Mutations at the interface between a minibinder and Tetratricopeptide repeat protein 38

The target is Tetratricopeptide repeat protein 38 from Clupeocephala.

Target sequence: MIASSFRDCQAWKDEALPLSTSSNEASKLYDAILTQYVKWRNDETLGGIEGCISAIQTADPNFVMGHVISTGLELVATTSSPRLDERLASAVRRTVELASSQDISPREKLHVRAVELFSHGNCWFIFHALC

Starting binder, the first reference: GASAIEAMAEAFEEVAKELPDEDYAKLERLIGFLLLVAQSFPSDEFNDLVDEALDDDDDDDDDDEFSPEMRELIRSFLERVKELLDDDDDDD

The two are predicted to dock like this:
């Protein structure tokens, strides 16, 4: 259902940014979430960022980067510490555990590590992701 | 050249130096996550998306959830980081 202009699995791979999912729908939804975030604008025809997050979990509940983006956006939106929010802490833990159980790319591992570090208040997780 | 962390820290402090603590922390989180997201785009595509987000006219009602000042801060940060990292000073 998602627009063909977003990157499917092969398109991500063609740019040397492979995603660890076999679901073209999940890959396109991930692209749509990132695009809306960079533009600072929800696209209501896609159900906004939240609608795309819900759809990505349905399309591939084991897609690590789906969990990374969902958890990361919750961390960005909250003003409270993950230690005081058990749902956020649980989401971070699930993301890390799911990543450990799969053979994902080095870039995806760095994103998981960045989210984990961000959850501990380390605002300079950018260094780890860029390296 | 300066390390990427030093460049980002310098740019952020320049942009955020007068913000209240809550706004400072919020901007820090937004920018940090934006730069993580940037790794998922070719650099020219990312720059085009940022330009679209920052240079959209204000004709639309409400513009978005971000104030024009917050958008300018984010743009200033990104331009400063590119300047610090895109360098002729480090060529050898």
């Amino acid at each position: 259902m998602i627009a063909s202009s977003f990157r499917d699995c092969q398109a991500w791979k063609d740019e040397a940014l492979p995603l660890s999912t076999s679901s073209n729908e999940a890959s396109k939804l991930y692209d749509a979430i990132l695009t809306q975030y960079v533009k600072w604008r929800n696209d209501e025809t896609l159900g906004g960022i939240e609608g795309c997050i819900s759809a990505i979990q349905t399309a591939d509940p084991n897609f690590v980067m789906g969990h990374v983006i969902s958890t990361g956006l919750e961390l960005v939106a909250t003003t409270s510490s993950p230690r005081l929010d058990e749902r956020l802490a649980s989401a971070v833990r699930r993301t890390v555990e799911l990543a450990s159980s799969q053979d994902i790319s080095p870039r995806e591992k760095l994103h998981v590590r960045a989210v984990e570090l961000f959850s501990h208040g380390n605002c300079w997780f950018i260094f780890h992701a860029l390296c | 050249g300066a390390s990427a962390i030093e460049a980002m820290a310098e740019a952020f402090e320049e942009v955020a130096k007068e913000l209240p603590d809550e706004d400072y922390a919020k901007l820090e989180r937004l920018i940090g996550f934006l730069l993580l997201v940037a790794q998922s785009f070719p650099s020219d595509e990312f720059n085009d998306l940022v330009d679209e987000a920052l240079d959209d006219d204000d004709d639309d009602d409400d513009d978005d959830e971000f104030s024009p000042e917050m958008r300018e801060l984010i743009r200033s940060f990104l331009e400063r980081v590119k300047e610090l990292l895109d360098d002729d000073d480090d060529d050898d």

All structures and binding outcomes here are computed, not measured, so read them as forecasts rather than lab results.

1. Design 1 carries P42H, F46E and I74W. It ranks far worse than the reference, so none of the three is kept. In the reference, P42 sits in the loop after helix 2 and rests on target E15, F46 (helix 3) covers target V38, and I74 (helix 4) lies against target W40. With all three changed, the model no longer places the binder reliably. F46E may be the most costly, since it puts a charge where a greasy ring met a valine, but the trio can't be separated.

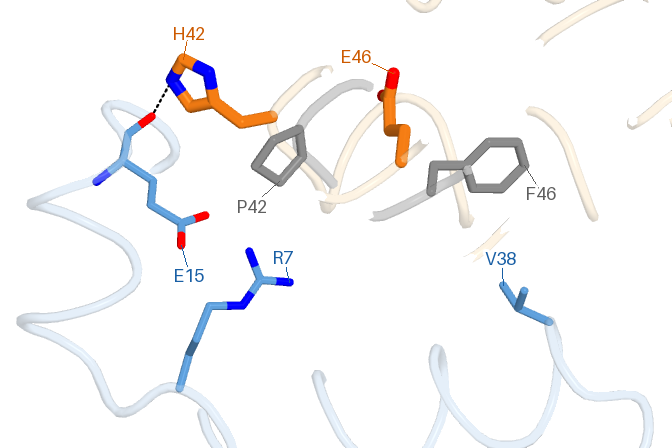
Design 1 close-up of P42H and F46E, with the old side chains in gray, the new ones in orange and target residues R7, E15 and V38 in blue. Only one of the repeated predictions is pictured each time, with dashes for its possible hydrogen bonds; some don't hold up in repeat predictions, and the text doesn't count them.

2. Design 2 combines R29E, V37F and P42Y. The model expects a large loss of affinity, and the reference stands. R29, on helix 2, uses its side chain to hydrogen-bond to the backbone of target V76 and T78 and also lies against target F118. V37 touches target L34 and Y37, and P42 touches target E15. No trustworthy pose comes back for the triple. Reversing the charge at R29 is a plausible culprit, though the other two mutations could share the blame.

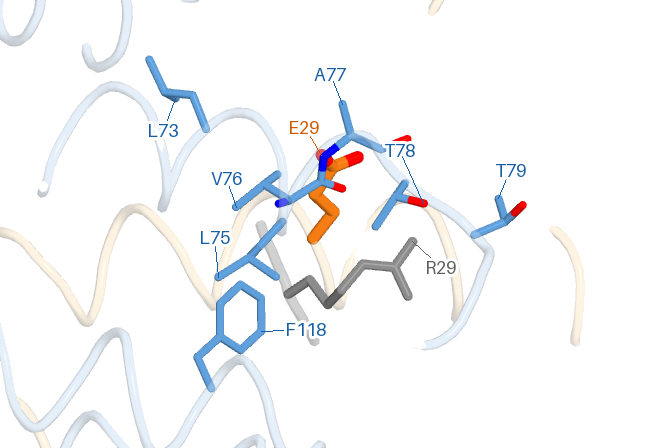
Design 2 close-up of R29E, laid onto the earlier design's pose, near target L73, L75, V76, A77, T78, T79 and F118.

3. Design 3 makes one mutation, P42Y, and its predicted affinity is lower, so P42 stays. The loop proline leans on target E15, and the tyrosine does too. The contacts therefore don't explain the loss. One guess is that the much larger side chain suits this spot poorly.

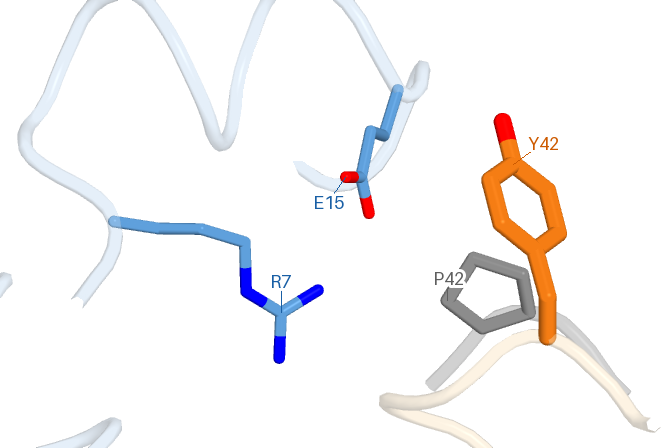
Design 3 close-up of P42Y beside target R7 and E15.

4. Design 4 tests F41Y, in the loop after helix 2. It comes out level with the reference, which is left unchanged. F41 packs against target R7 and L34. Y41 keeps both contacts and adds hydrogen bonds to target T35, to its side chain and its backbone. Elsewhere, the backbone hydrogen bond from binder L36 to target H111 disappears. Keeping the aromatic ring probably matters more here than adding a hydroxyl.

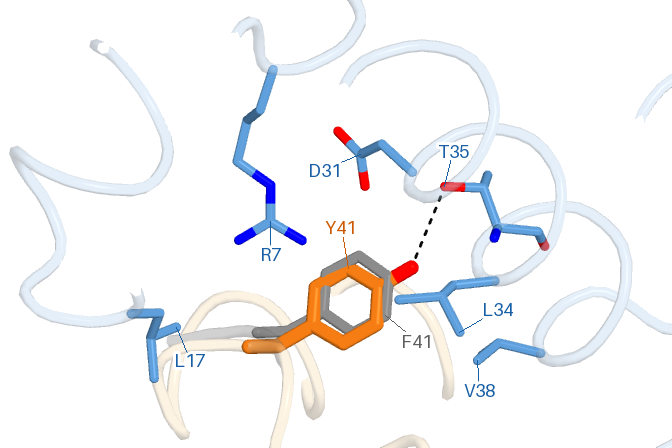
Design 4 close-up of F41Y among target R7, L17, D31, L34, T35 and V38.

5. Design 5 is P42H alone. By the model it is about as likely to bind as the reference, and it isn't carried forward. The histidine still rests on target E15, and its side chain gains a hydrogen bond to the backbone of that residue. Binder D56 also now packs against target R41. These extras bring no predicted benefit, perhaps because this loop position contributes little.

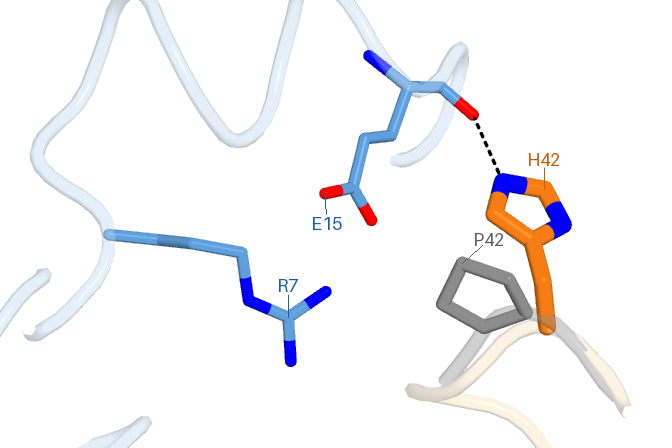
Design 5 close-up of P42H with target R7 and E15.

6. Design 6 trims a side chain on helix 3 with L49A. A large predicted loss follows, and L49 remains. The leucine covers target V38 and the carbon chain of target K39. With alanine there, the model can't settle on a dependable pose. The simplest inference is that alanine is too small to replace the greasy surface that leucine supplies.

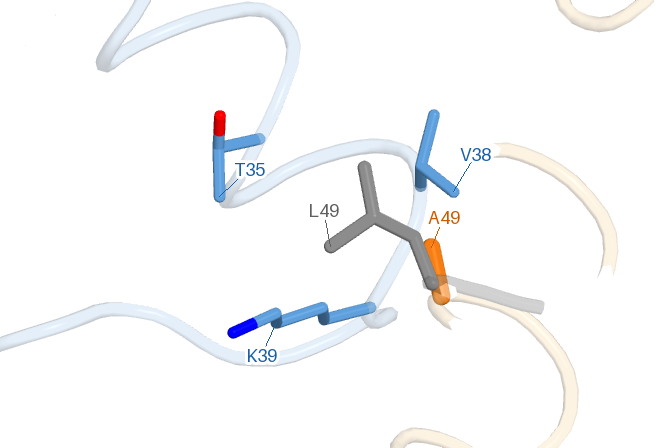
Design 6 close-up of L49A near target T35, V38 and K39.

7. Design 7 changes three positions on helix 2: L30M, I31E and L36Y. It ranks about equal to the reference, which doesn't change. L30 packs on target V76, while M30 packs on target W40 and its backbone hydrogen bond to target Y37 is gone. I31 has no steady target contact, and neither does E31. L36 touches target H111 and A114; Y36 keeps those, hydrogen-bonds to H111 and reaches target W124 and F127. The whole pose shifts, so gains and losses may simply offset each other.

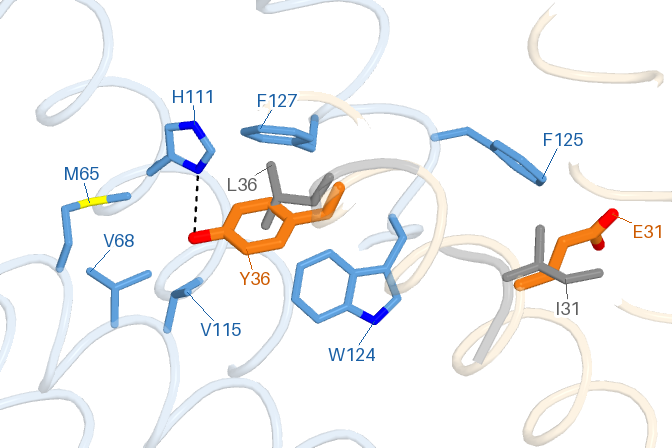
Design 7 close-up of L36Y and I31E, with target M65, V68, H111, V115, W124, F125 and F127.

8. Design 8 is S40T, near the end of helix 2. This small mutation is expected to reduce affinity sharply, and S40 is retained. The serine packs on target W12, and its backbone hydrogen-bonds to target R7. Threonine keeps the hydroxyl and adds a methyl group, yet the model loses confidence in the pose. The extra bulk may be poorly tolerated, but without a reliable pose that remains a guess.

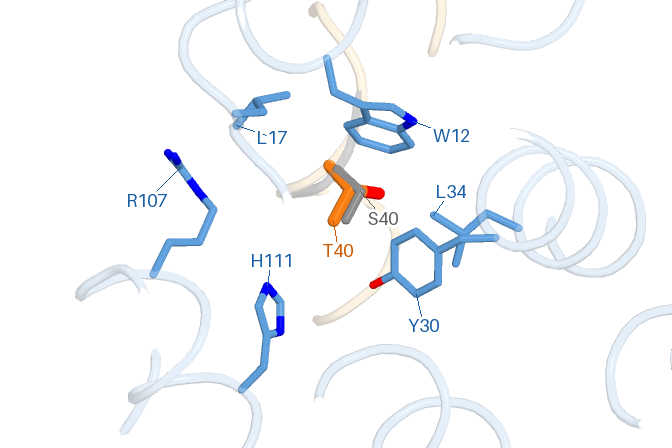
Design 8 close-up of S40T around target W12, L17, Y30, L34, R107 and H111.

9. Design 9 swaps a greasy side chain for a charged one, L34R on helix 2. It is less likely to bind, by the model, and L34 stays. The leucine packs on target Y37 and V38. The arginine hydrogen-bonds to the backbone of both residues and packs on target Y37 and W40, but it no longer packs on V38. Binder R29 also loses its hydrogen bond to the backbone of target V76. The new polar contacts apparently don't repay the lost hydrophobic one.

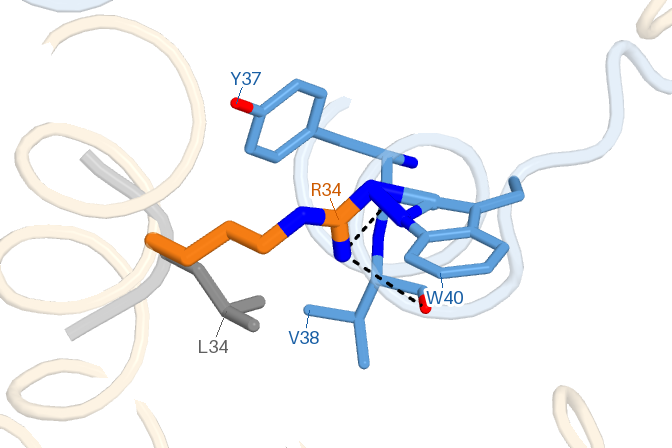
Design 9 close-up of L34R by target Y37, V38 and W40.

10. Design 10 brings together G32A, S40H and F46K. The result is a predicted loss, and all three are dropped. A32 packs on target C123 and I126, where G32 only grazed I126. H40 keeps the contacts of S40 and adds many, including hydrogen bonds to target Y30 and R107. K46, however, has no steady contact in place of the packing of F46 on target V38. Binder R29 and L36 each lose a hydrogen bond, and F41 moves off target R7. Losing the greasy contact at 46 may outweigh the additions, though the mutations aren't tested separately.

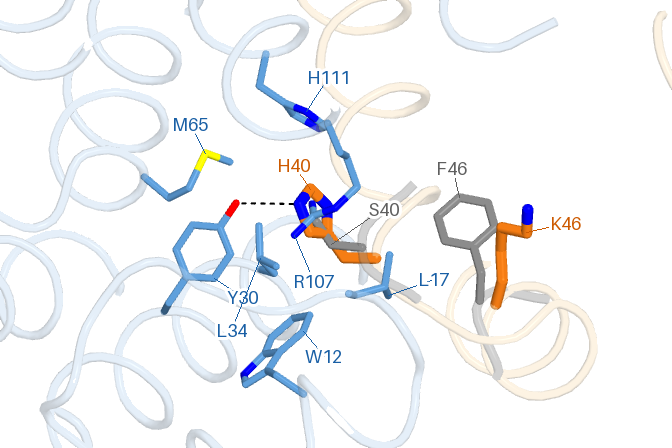
Design 10 close-up of S40H and F46K, with target W12, L17, Y30, L34, M65, R107 and H111.

11. Design 11 joins Q39F, D56E and R71L. It ranks far worse, leaving the reference as it was. Q39, on helix 2, packs on target L130, whereas F39 makes only glancing contact with target L17, R107 and H111. D56 forms a salt bridge with target R41 that E56 doesn't keep. R71, on helix 4, sits uncomfortably near the like charge of R41, but L71 finds no steady contact of its own. Together the mutations lose more contact than they gain; which one matters most is unresolved.

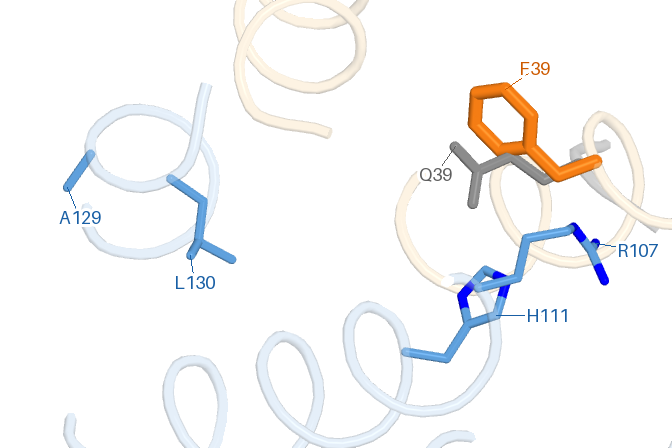
Design 11 close-up of Q39F near target R107, H111, A129 and L130.

12. Design 12 is F41N. Its predicted affinity is much lower, so F41 is kept. The phenylalanine packs on target R7 and L34; the asparagine hydrogen-bonds to R7 but leaves L34 uncovered. Hydrogen bonds from binder R29 to target V76 and from L36 to target H111 also vanish, although Q39 gains one to H111. A small polar side chain seems a poor substitute for an aromatic ring here.

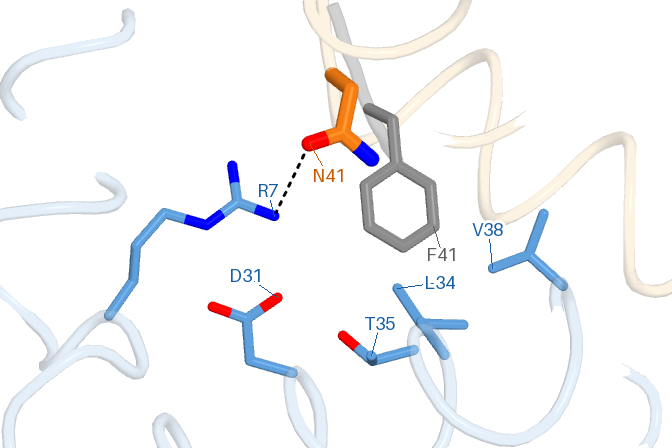
Design 12 close-up of F41N with target R7, D31, L34, T35 and V38.

13. Design 13 alters one face of helix 3 with L49E, E52D and A53S. The model predicts a large loss, and nothing is carried over. L49 packs on target V38 and K39, E52 forms a salt bridge with K39, and A53 also packs on K39. No dependable pose survives the changes. Putting a charge where a leucine covered V38 is a likely problem, but the other two mutations can't be cleared.

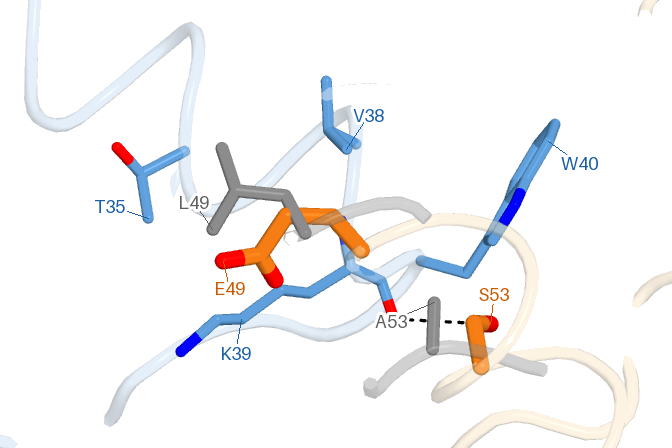
Design 13 close-up of L49E and A53S beside target T35, V38, K39 and W40.

14. Design 14 contains F33D, Q39Y and A53Q. It is far less likely to bind, by the model, and the reference holds. F33, on helix 2, fills a largely greasy patch formed by target Y37, I69, G72, L73 and V76. Q39 packs on target L130 and A53 on target K39. The triple gives no pose worth trusting. An acid among those hydrophobic residues is the obvious suspect, though not an isolated one.

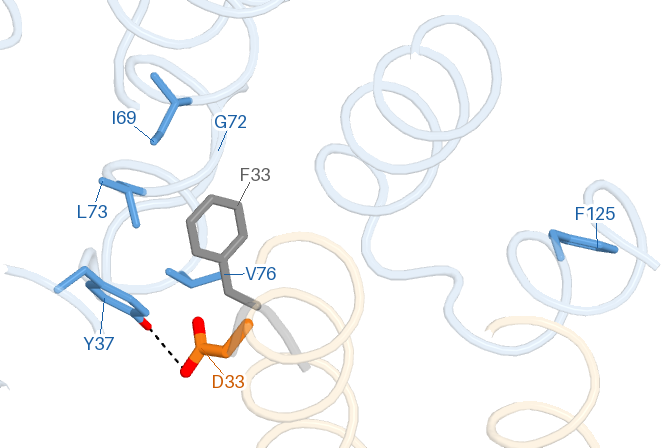
Design 14 close-up of F33D with target Y37, I69, G72, L73, V76 and F125.

15. Design 15 puts larger hydrophobic side chains at three places on helix 2: E28W, G32V and Q39L. A severe drop in predicted affinity results, and the reference keeps its original residues. E28 packs on target C123, G32 just brushes target I126, and Q39 packs on target L130. The model finds no reliable arrangement for the new trio. Crowding is a reasonable inference, but the blame can't be assigned to one position.

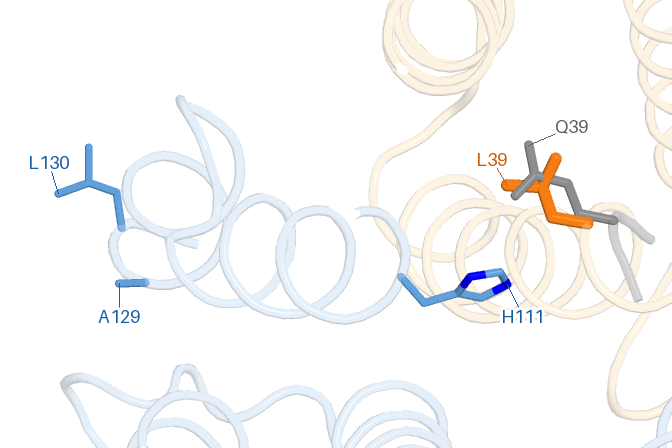
Design 15 close-up of Q39L near target H111, A129 and L130.

16. Design 16 is F41S, and it ranks far worse, so F41 stays. The ring that packs on target R7 and L34 is replaced by a tiny polar side chain, and the pose is no longer dependable. The likely reason is the loss of hydrophobic surface.

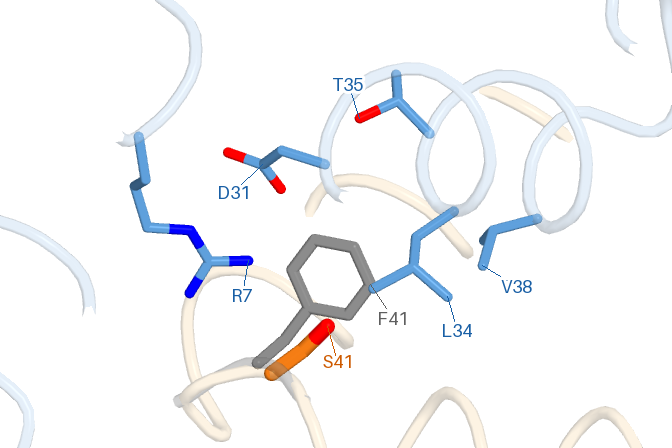
Design 16 close-up of F41S around target R7, D31, L34, T35 and V38.

17. Design 17 is R71F, on helix 4. It is expected to enhance affinity, and it becomes the new reference. R71 sits near the like charge of target R41; F71 instead packs on target W40. Binder F66 also gains packing on target Y37 and N42 and a backbone hydrogen bond to W40. In exchange, L36 loses its backbone hydrogen bond to target H111, and V37 loses contact with target Y37. Removing a like-charge clash and adding an aromatic contact plausibly accounts for the gain.

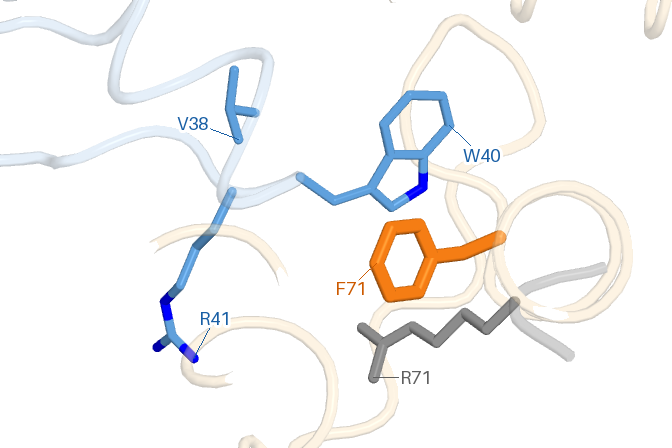
Design 17 close-up of R71F with target V38, W40 and R41.

18. Design 18 adds I5A, E6Q and F33L to R71F. It shows a further predicted gain, and all three join the reference. On helix 1, I5 only skims target F127 and H128, A5 only skims H128, and neither E6 nor Q6 has a steady contact. L33 keeps the packing of F33 on target Y37, G72, L73 and V76 but gives up I69. The contacts don't explain the improvement, and no single mutation can be credited.

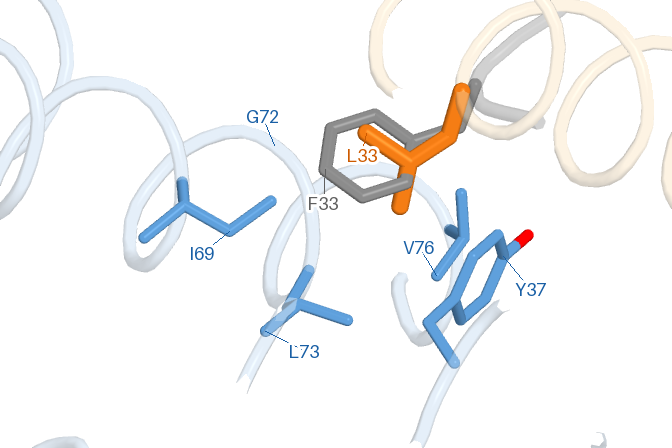
Design 18 close-up of F33L among target Y37, I69, G72, L73 and V76.

19. Design 19 applies D56E to the new reference. The predicted affinity is essentially unchanged, and D56 is kept. The aspartate, in the loop after helix 3, forms a salt bridge with target R41, while the longer glutamate has no steady contact. The negative charge remains, which may be why losing the bridge costs so little.

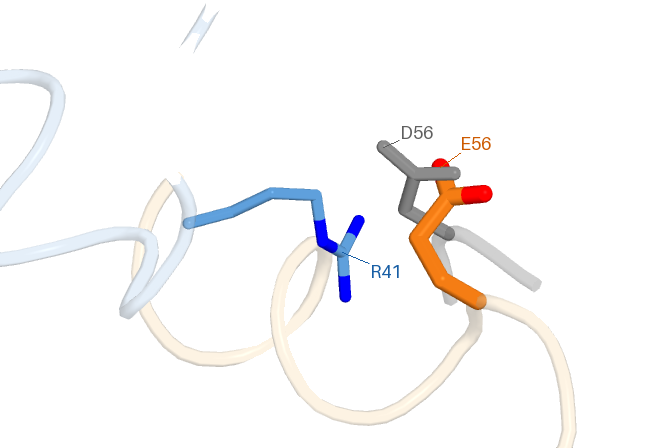
Design 19 close-up of D56E beside target R41.

The best design overall is design 18, with I5A, E6Q, F33L and R71F. Its predicted gain over the starting binder is large.

Final binder: GASAAQAMAEAFEEVAKELPDEDYAKLERLIGLLLLVAQSFPSDEFNDLVDEALDDDDDDDDDDEFSPEMFELIRSFLERVKELLDDDDDDD

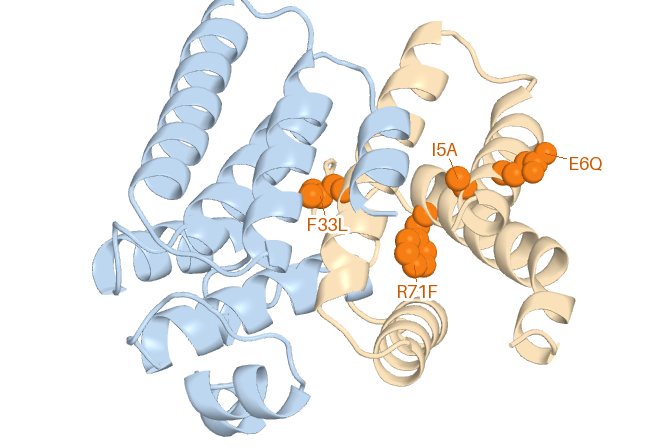
The whole final complex, with the target in pale blue, the binder in pale orange and the side chains that differ from the start as orange spheres.

What this target wants from a binder

The predictions favor a greasy core on helix 2, flanked by hydrophobic anchors. Position 33 faces target Y37, G72, L73 and V76 and suits a hydrophobic side chain: leucine appears in the best design, while aspartate appears only in a failed triple. Position 34 prefers leucine to arginine against target Y37 and V38. Position 41 needs an aromatic ring over target R7 and L34, since tyrosine holds level while asparagine and serine fail badly. Position 49 needs more than alanine to cover target V38 and K39. Position 46 probably wants its phenylalanine, although both charged replacements were tested only in combinations.

Around target W40 and R41, the predictions favor an aromatic side chain at position 71 over a positive charge. An acid at 56 suits R41, but aspartate and glutamate perform alike. Position 40 is best left as serine: threonine alone does badly, and histidine is part of a losing triple. Position 42 accepts histidine but not tyrosine. Keeping Q39 and R29 is the cautious choice, because every mutation there came in a losing combination, so their own effects remain unknown.

Above all, avoid placing charged or small polar side chains where the binder covers hydrophobic target residues, and don't assume that extra hydrogen bonds will make up for lost packing.